How does a protein grip a surface that is greasy in one place and polar right beside it? This site on a DUF7793 domain-containing protein from Flavobacteriaceae combines helices rich in leucines and aromatic rings with loops whose backbone needs hydrogen-bond partners once water is pushed aside. The binder here is a nanobody. All structures are computed, and designs are ranked by prediction, not by measured affinity.

Target: MEGEYVNMWIEDGILFVEYGDNLGLNQDIASEVIKNRLVFQQNKEYPVFCDTSGVNDTNLQALEKFATEGVLLVSAIAFYTKKPLDYYLTEYFIKTYKIKISAKIFKHKFEALQFLKPYIQ

Starting nanobody: QLQLVETGGGLVKPGGSLRLSCVVSGFTVNDYIMAWVRQAPGKELEWVSSIDSLAGWIYYEDSVKGRFTISTDNAKNTLYLQMSSLKPEDTAVYYCARINQFNFARNYWGQGTQVTVSS

Structure prediction before any mutation:
Amino acid sequence: MEGEYVNMWIEDGILFVEYGDNLGLNQDIASEVIKNRLVFQQNKEYPVFCDTSGVNDTNLQALEKFATEGVLLVSAIAFYTKKPLDYYLTEYFIKTYKIKISAKIFKHKFEALQFLKPYIQ
Amino acid sequence: QLQLVETGGGLVKPGGSLRLSCVVSGFTVNDYIMAWVRQAPGKELEWVSSIDSLAGWIYYEDSVKGRFTISTDNAKNTLYLQMSSLKPEDTAVYYCARINQFNFARNYWGQGTQVTVSS
């Protein structure tokens, strides 16, 4: 699926979400991405590989939307970014919203995929 | 057009106190995760504290818990770090940062303010 803001596809039981370059995330864009992902998943839960390298800017209203509605039908999520500075984004996300899914940030794609592997149906 | 300007650094004796201020412009401080990050001479950046004013979440690095307090004043569009019981190992340049939680290469940084804790 190729969209205005994200490309999505399923490969080997993993849902891949790739954000577009120079994307500024706000609440409305977050809602649209989540809605399109839920439709694309056809009511089936997946582990998600999320490439956020193209996200140029984001605010707390977008983060809150992703942290609440954005985890629906997600069994685990691996965030892939080329320059992670902060390891506690995962800790912040889980503690703040009491999320029960496994979530982690990776600098290397291979490690992100290995993290998701146990969640493949 | 986005600016983060730190002030309040200086030389202080061990056990002393300082308050760092970060006045921001071009955005509203409470719409973003804001952080204090420090770099001691010859060391990597170290995450000191961060605040999410929308969710009411605050993080402190273990070595500063109970000694440092992060806060915001939205009316003044300012982020604060109240530091007390300062130790020589707190000596560093302290940066105010606006955090992009999806791409840390796109964080916005202030110029930094020097804190020196010495006898």
């Amino acid at each position: 699926m190729e969209g205005e803001y994200v490309n999505m596809w399923i490969e080997d039981g993993i849902l891949f979400v790739e954000y577009g370059d120079n994307l500024g995330l706000n609440q409305d864009i977050a809602s649209e991405v989540i809605k399109n992902r839920l439709v694309f998943q056809q009511n089936k839960e997946y582990p998600v590989f999320c490439d956020t390298s193209g996200v140029n800017d984001t605010n707390l209203q977008a983060l809150e939307k992703f942290a609440t509605e954005g985890v629906l039908l997600v069994s685990a999520i691996a965030f892939y970014t080329k320059k992670p500075l902060d390891y506690y984004l995962t800790e912040y996300f889980i503690k703040t919203y009491k999320i029960k899914i496994s979530a982690k940030i990776f600098k290397h794609k291979f490690e992100a995929l290995q993290f998701l592997k146990p969640y493949i149906q | 057009q986005l600016q983060l300007v730190e002030t309040g650094g200086g030389l202080v004796k061990p056990g002393g106190s300082l308050r760092l201020s970060c006045v921001v412009s071009g955005f509203t401080v409470n719409d973003y995760i804001m952080a204090w990050v420090r770099q001691a001479p010859g060391k990597e950046l170290e995450w000191v504290s961060s605040i999410d004013s929308l969710a009411g979440w605050i993080y402190y690095e273990d070595s500063v818990k109970g000694r440092f307090t992060i806060s915001t004043d939205n009316a003044k569009n300012t982020l604060y770090l109240q530091m007390s019981s300062l130790k020589p190992e707190d000596t560093a340049v302290y940066y105010c940062a606006r955090i992009n939680q999806f791409n840390f290469a796109r964080n916005y940084w202030g110029q930094g303010t020097q804190v020196t804790v010495s006898s």

Numbering is sequential along each chain and follows no antibody scheme. Each design modifies the baseline, the best-ranked sequence so far.

What does N103L do in the nanobody's CDR3 loop?

Result: It is predicted to diminish binding. Asn103 hydrogen-bonds to the backbone of target Ser53 and Val55, which leucine's side chain cannot do. That is the likely cost, although the variant cannot be placed reliably on the target.

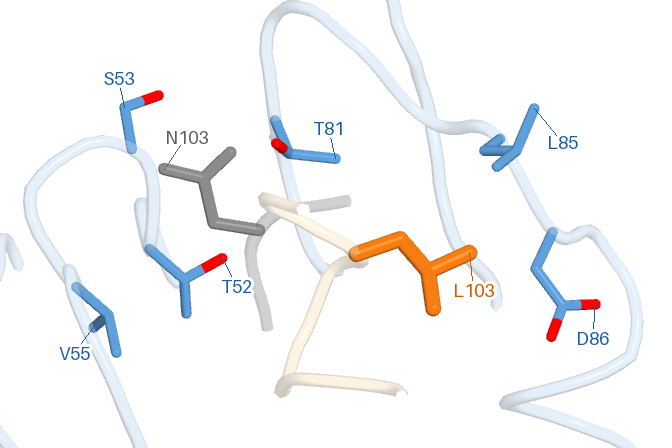
N103L laid onto the baseline pose, with the old side chain gray, the new one orange, and target residues including Ser53 and Val55 blue. Dashes in these pictures mark polar contacts in a single prediction; some don't hold up in repeat predictions, and the text doesn't count them.

How does L54I+R106Q fare?

Result: The design ranks worse. Leu54 in CDR2 rests against target Leu60 and Glu64, while Arg106 in CDR3 hydrogen-bonds to target Asn56. Isoleucine branches earlier and glutamine has less reach, so either could spoil the fit.

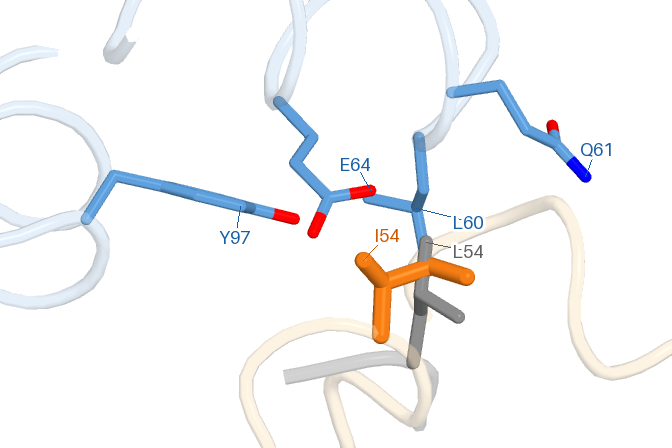
L54I near target Leu60, Gln61 and Glu64.

What happens with W57S in CDR2?

Result: Predicted affinity is lower. Trp57 lies against target Tyr88 and Tyr92, and serine is probably too small to replace that aromatic contact in this baseline.

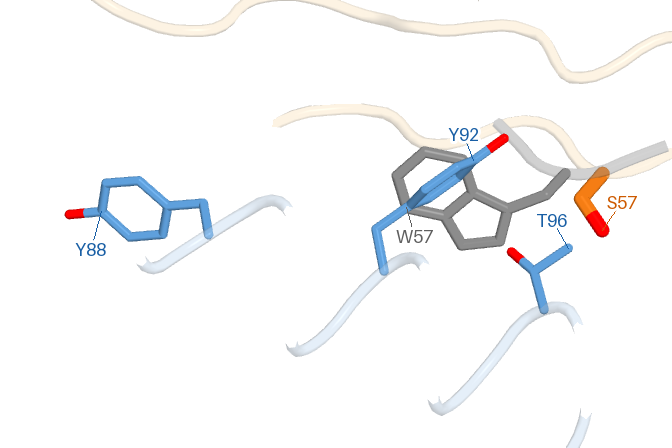
W57S beside target Tyr88, Tyr92 and Thr96.

And W57S+A105P?

Result: This pair is also expected to reduce affinity. Besides removing the tryptophan, it puts a rigid proline where Ala105 meets target Lys83. Proline does not rescue the serine, but its own effect is unknown.

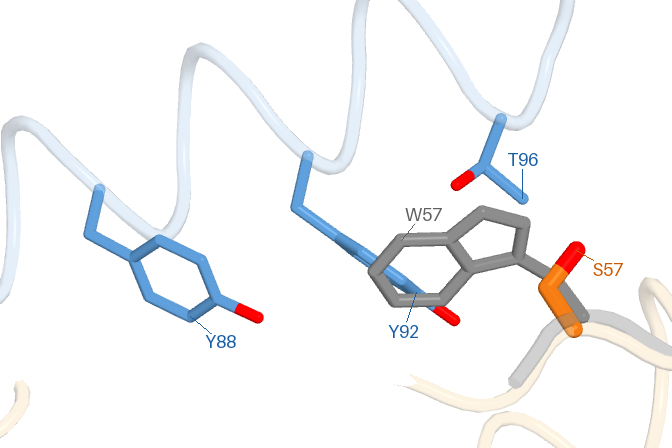
W57S with target Tyr88, Tyr92 and Thr96.

What is the effect of D52W?

Result: The nanobody is predicted to bind more weakly. Asp52 in CDR2 sits against target Leu60 and hydrogen-bonds to target Tyr92. Tryptophan removes the carboxylate and may be too bulky for the space.

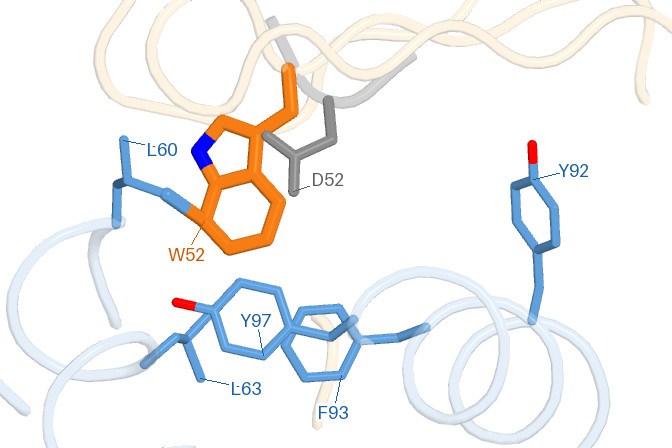
D52W among target Leu60, Tyr92 and Tyr97.

Where does S53F+L54V+F104Y land?

Result: It ranks worse than the baseline. The binder's Ser53 only grazes target Leu60, Leu54 leans on that same leucine, and Phe104 contacts target Lys83, Leu85 and Leu89. Added bulk, a shorter side chain or a hydroxyl near the leucines could each be responsible.

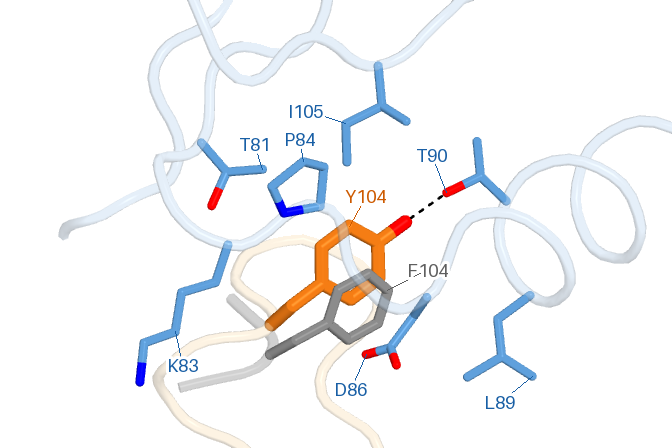
F104Y near target Lys83, Pro84 and Leu89.

What about S53N alone?

Result: Predicted affinity is about the same, and the baseline stays. The binder's Ser53 hardly reaches the target and asparagine forms no lasting contact, so there seems little to gain or lose in this swap.

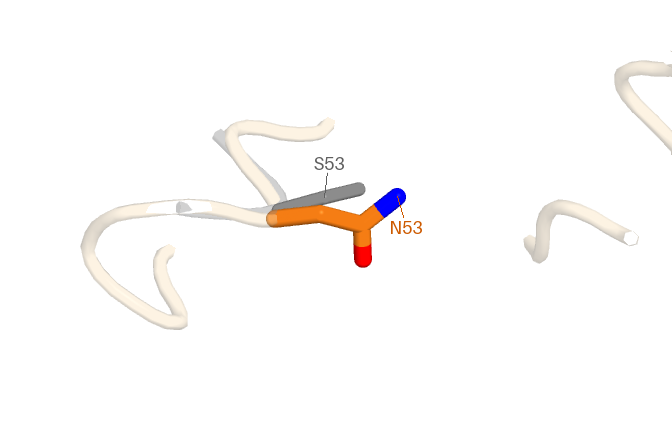
S53N, with no target residue close enough to draw.

How does L54H+N100Y compare?

Result: These changes are predicted to diminish binding. Asn100 in CDR3 hydrogen-bonds to the backbone of target Val55 and Asn56, a geometry that tyrosine is unlikely to reproduce. Histidine also puts a polar ring beside target Leu60, so the cause is ambiguous.

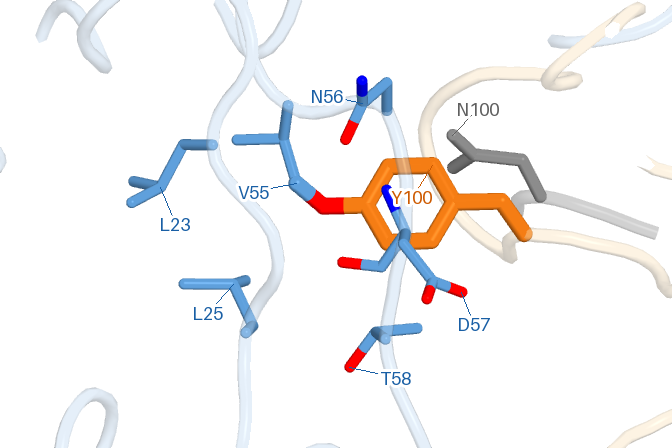
N100Y beside target Val55, Asn56 and Asp57.

What comes of I33R+L54H+A55L?

Result: Lower predicted affinity. Ile33 in CDR1 touches target Leu60 and Tyr92, a setting that may disfavor a charge. But the design also replaces Leu54 and enlarges Ala55 against target Thr96, and no dependable structure separates these effects.

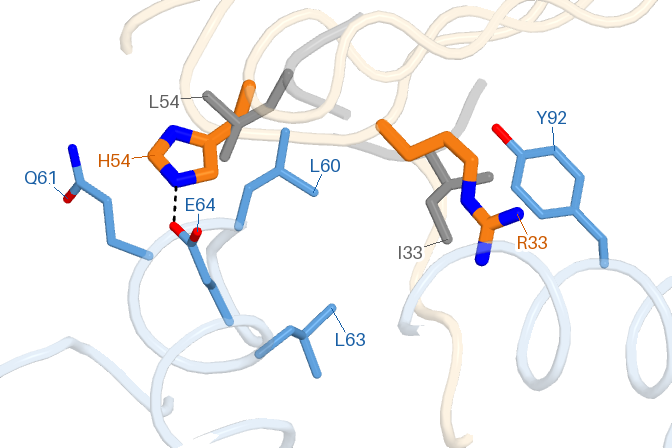
L54H and I33R near target Leu60, Glu64 and Tyr92.

How does L54I+W57S+R106Y perform?

Result: It is predicted to bind more weakly. The replaced residues contact target Leu60, Tyr92 and Asn56, among others. W57S is already unfavorable alone on this baseline, so we learn little about its companions.

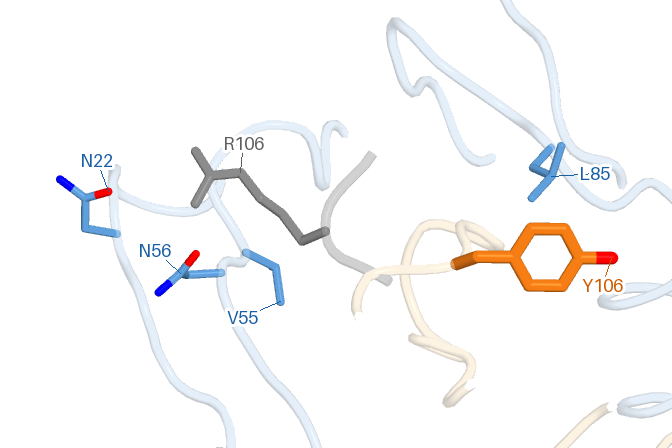
R106Y laid onto the baseline pose, near target Val55 and Asn56.

What does Y32G do in CDR1?

Result: The change is expected to reduce affinity. Tyr32 covers target Thr58 and Asn59. Glycine has no side chain to do that and may also loosen the loop.

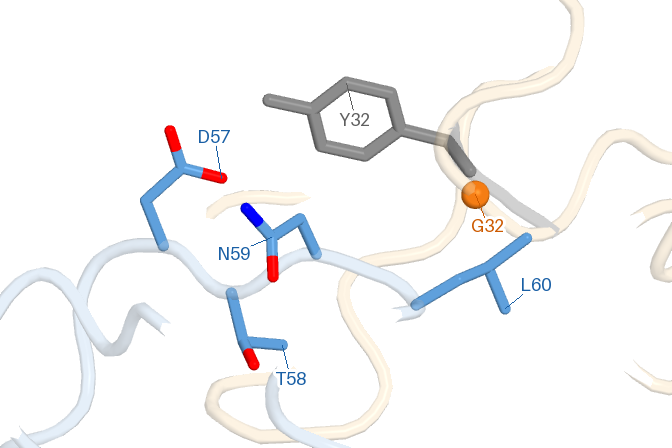
Y32G laid onto the baseline pose, beside target Thr58 and Asn59.

What follows from Q101Y in CDR3?

Result: It is predicted to boost binding and becomes the baseline. Gln101 contacts target Thr58 and Leu63, whereas Tyr101 keeps Leu63 and reaches target Leu85, Tyr92, Phe93 and Ile105. An aromatic ring plausibly suits this hydrophobic patch better than a polar amide. Elsewhere, the binder's Ser50 settles against target Tyr88.

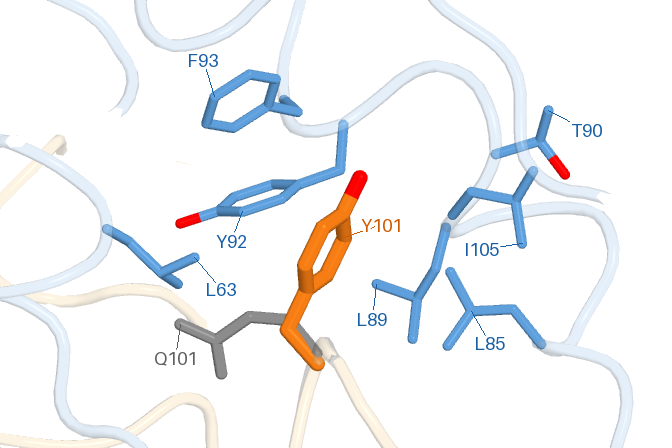
Q101Y among target Leu63, Leu85, Tyr92 and Phe93.

With Tyr101 in place, how does D52E+W57S+R106Y fare?

Result: It ranks far worse. Asp52 and Arg106 hydrogen-bond to target Tyr92 and Asn56 respectively, and Trp57 covers target Tyr88, Leu89 and Tyr92. Disturbing all three may remove too much support, though the new arrangement is uncertain.

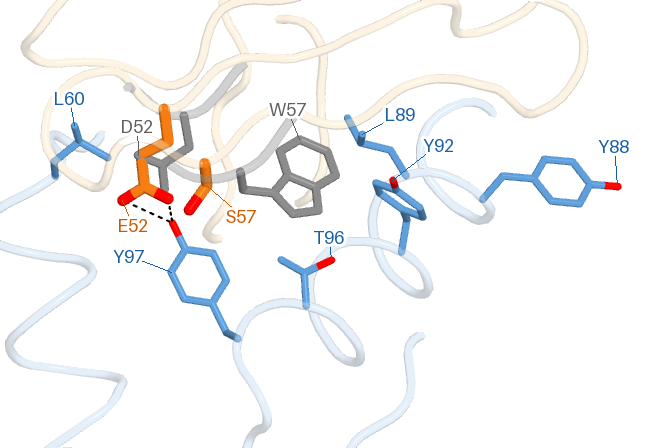
D52E and W57S near target Leu60, Tyr88 and Tyr92.

What is the effect of I33L+R106K?

Result: Predicted affinity is higher, and both changes carry forward. Leu33 keeps target Tyr92 but leaves Leu60, while Lys106 still touches target Asn56 without arginine's hydrogen bond. Those local losses do not explain the gain. It may arise in CDR2, where Asp52 now hydrogen-bonds to target Tyr97 and Ala55 nestles against the same ring.

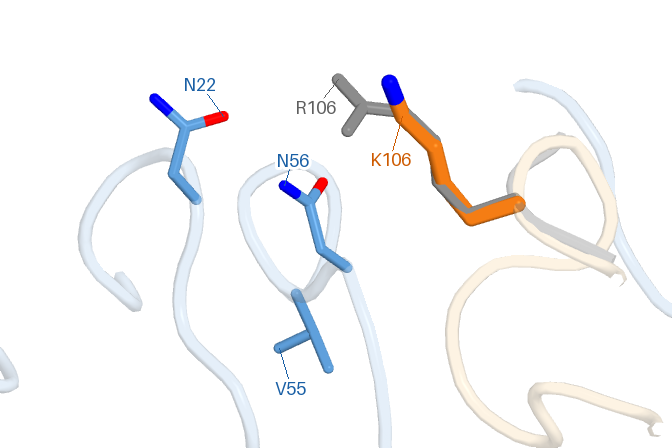
R106K near target Asn22, Val55 and Asn56.

How does W57S+F104R+A105R compare with this baseline?

Result: The design is predicted to bind more tightly, and all three changes are kept. Ser57 trades tryptophan's broad contact for a hydrogen bond to target Tyr92. Arg104 gives up phenylalanine's contacts with target Lys83 and Leu89, shifts the backbone pairing from Lys83 to Pro84, and hydrogen-bonds to the backbone of Leu85. Arg105 lies against target Pro84, whereas alanine touched Lys83.

Elsewhere, the binder's Tyr101, Phe102 and Asn103 gain contacts, while its Ser50 and Asp52 lose hydrogen bonds to target Tyr88 and Tyr92. A reseated CDR3 may make the tryptophan dispensable, but no single change can take the credit.

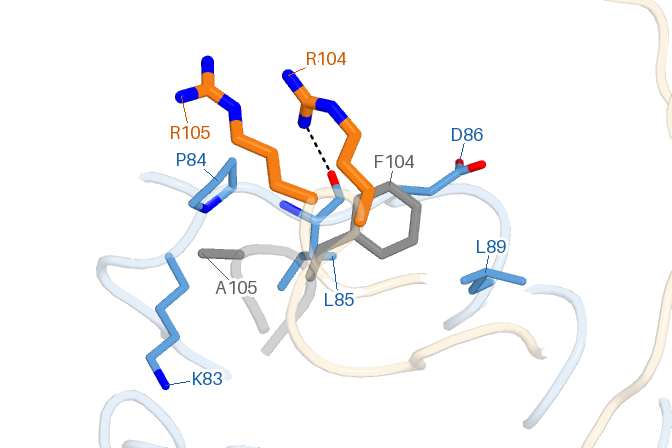
F104R and A105R beside target Lys83, Pro84 and Leu85.

What happens with Y101M+F102Q?

Result: It ranks worse and is not kept. Met101 retains tyrosine's contacts with target Leu63 and Leu89, but Gln102 loses phenylalanine's contacts with target Leu25 and Thr52. New polar interactions appear, including a hydrogen bond from Gln102 to target Thr58 and a salt bridge from Arg104 to target Asp86. They apparently do not repay the missing rings and other losses, such as Ser57's bond to target Tyr92.

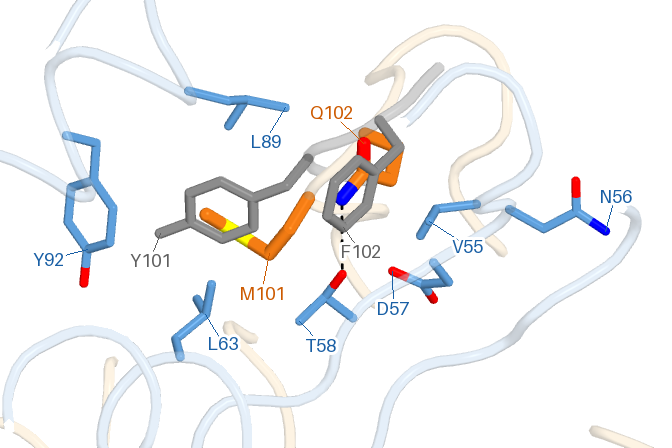
F102Q and Y101M among target Val55, Thr58, Leu63 and Leu89.

The best design overall is I33L+W57S+Q101Y+F104R+A105R+R106K. It ranks far better than the start, and its interface is predicted with confidence.

Final nanobody: QLQLVETGGGLVKPGGSLRLSCVVSGFTVNDYLMAWVRQAPGKELEWVSSIDSLAGSIYYEDSVKGRFTISTDNAKNTLYLQMSSLKPEDTAVYYCARINYFNRRKNYWGQGTQVTVSS

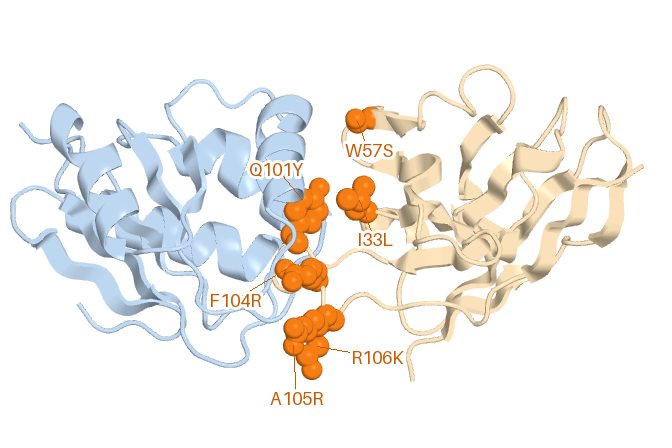
The final complex, with the target pale blue, the binder pale orange and side chains that differ from the start as orange spheres.

The predictions favor an aromatic center in CDR3: Tyr101 against target Leu63 and Leu89, and Phe102 against target Leu25, Thr52 and Val55. Only Tyr101 has its benefit isolated by a single change. Around this center, polar groups meet the target's loops. Arg98 forms a salt bridge with target Asp57, Asn100 bonds to the backbone of target Asn56, and Arg104 and Arg105 lie by target Pro84.

In CDR1, the favored design has Asp31 hydrogen-bonding to target Leu60 and Gln61, a ring at position 32 over target Thr58 and Asn59, and an aliphatic side chain at 33 against target Tyr92. CDR2 offers Leu54 to target Leu60 and small hydrogen-bonding groups, Asp52 and Ser57, to target Tyr97 and Tyr92.

The predictions argue against glycine at binder position 32, tryptophan at 52, leucine at 103, and replacing both central rings at once. Serine at 57 depends on context: it ranks better only alongside Arg104 and Arg105 on the improved baseline, so those changes are best kept together.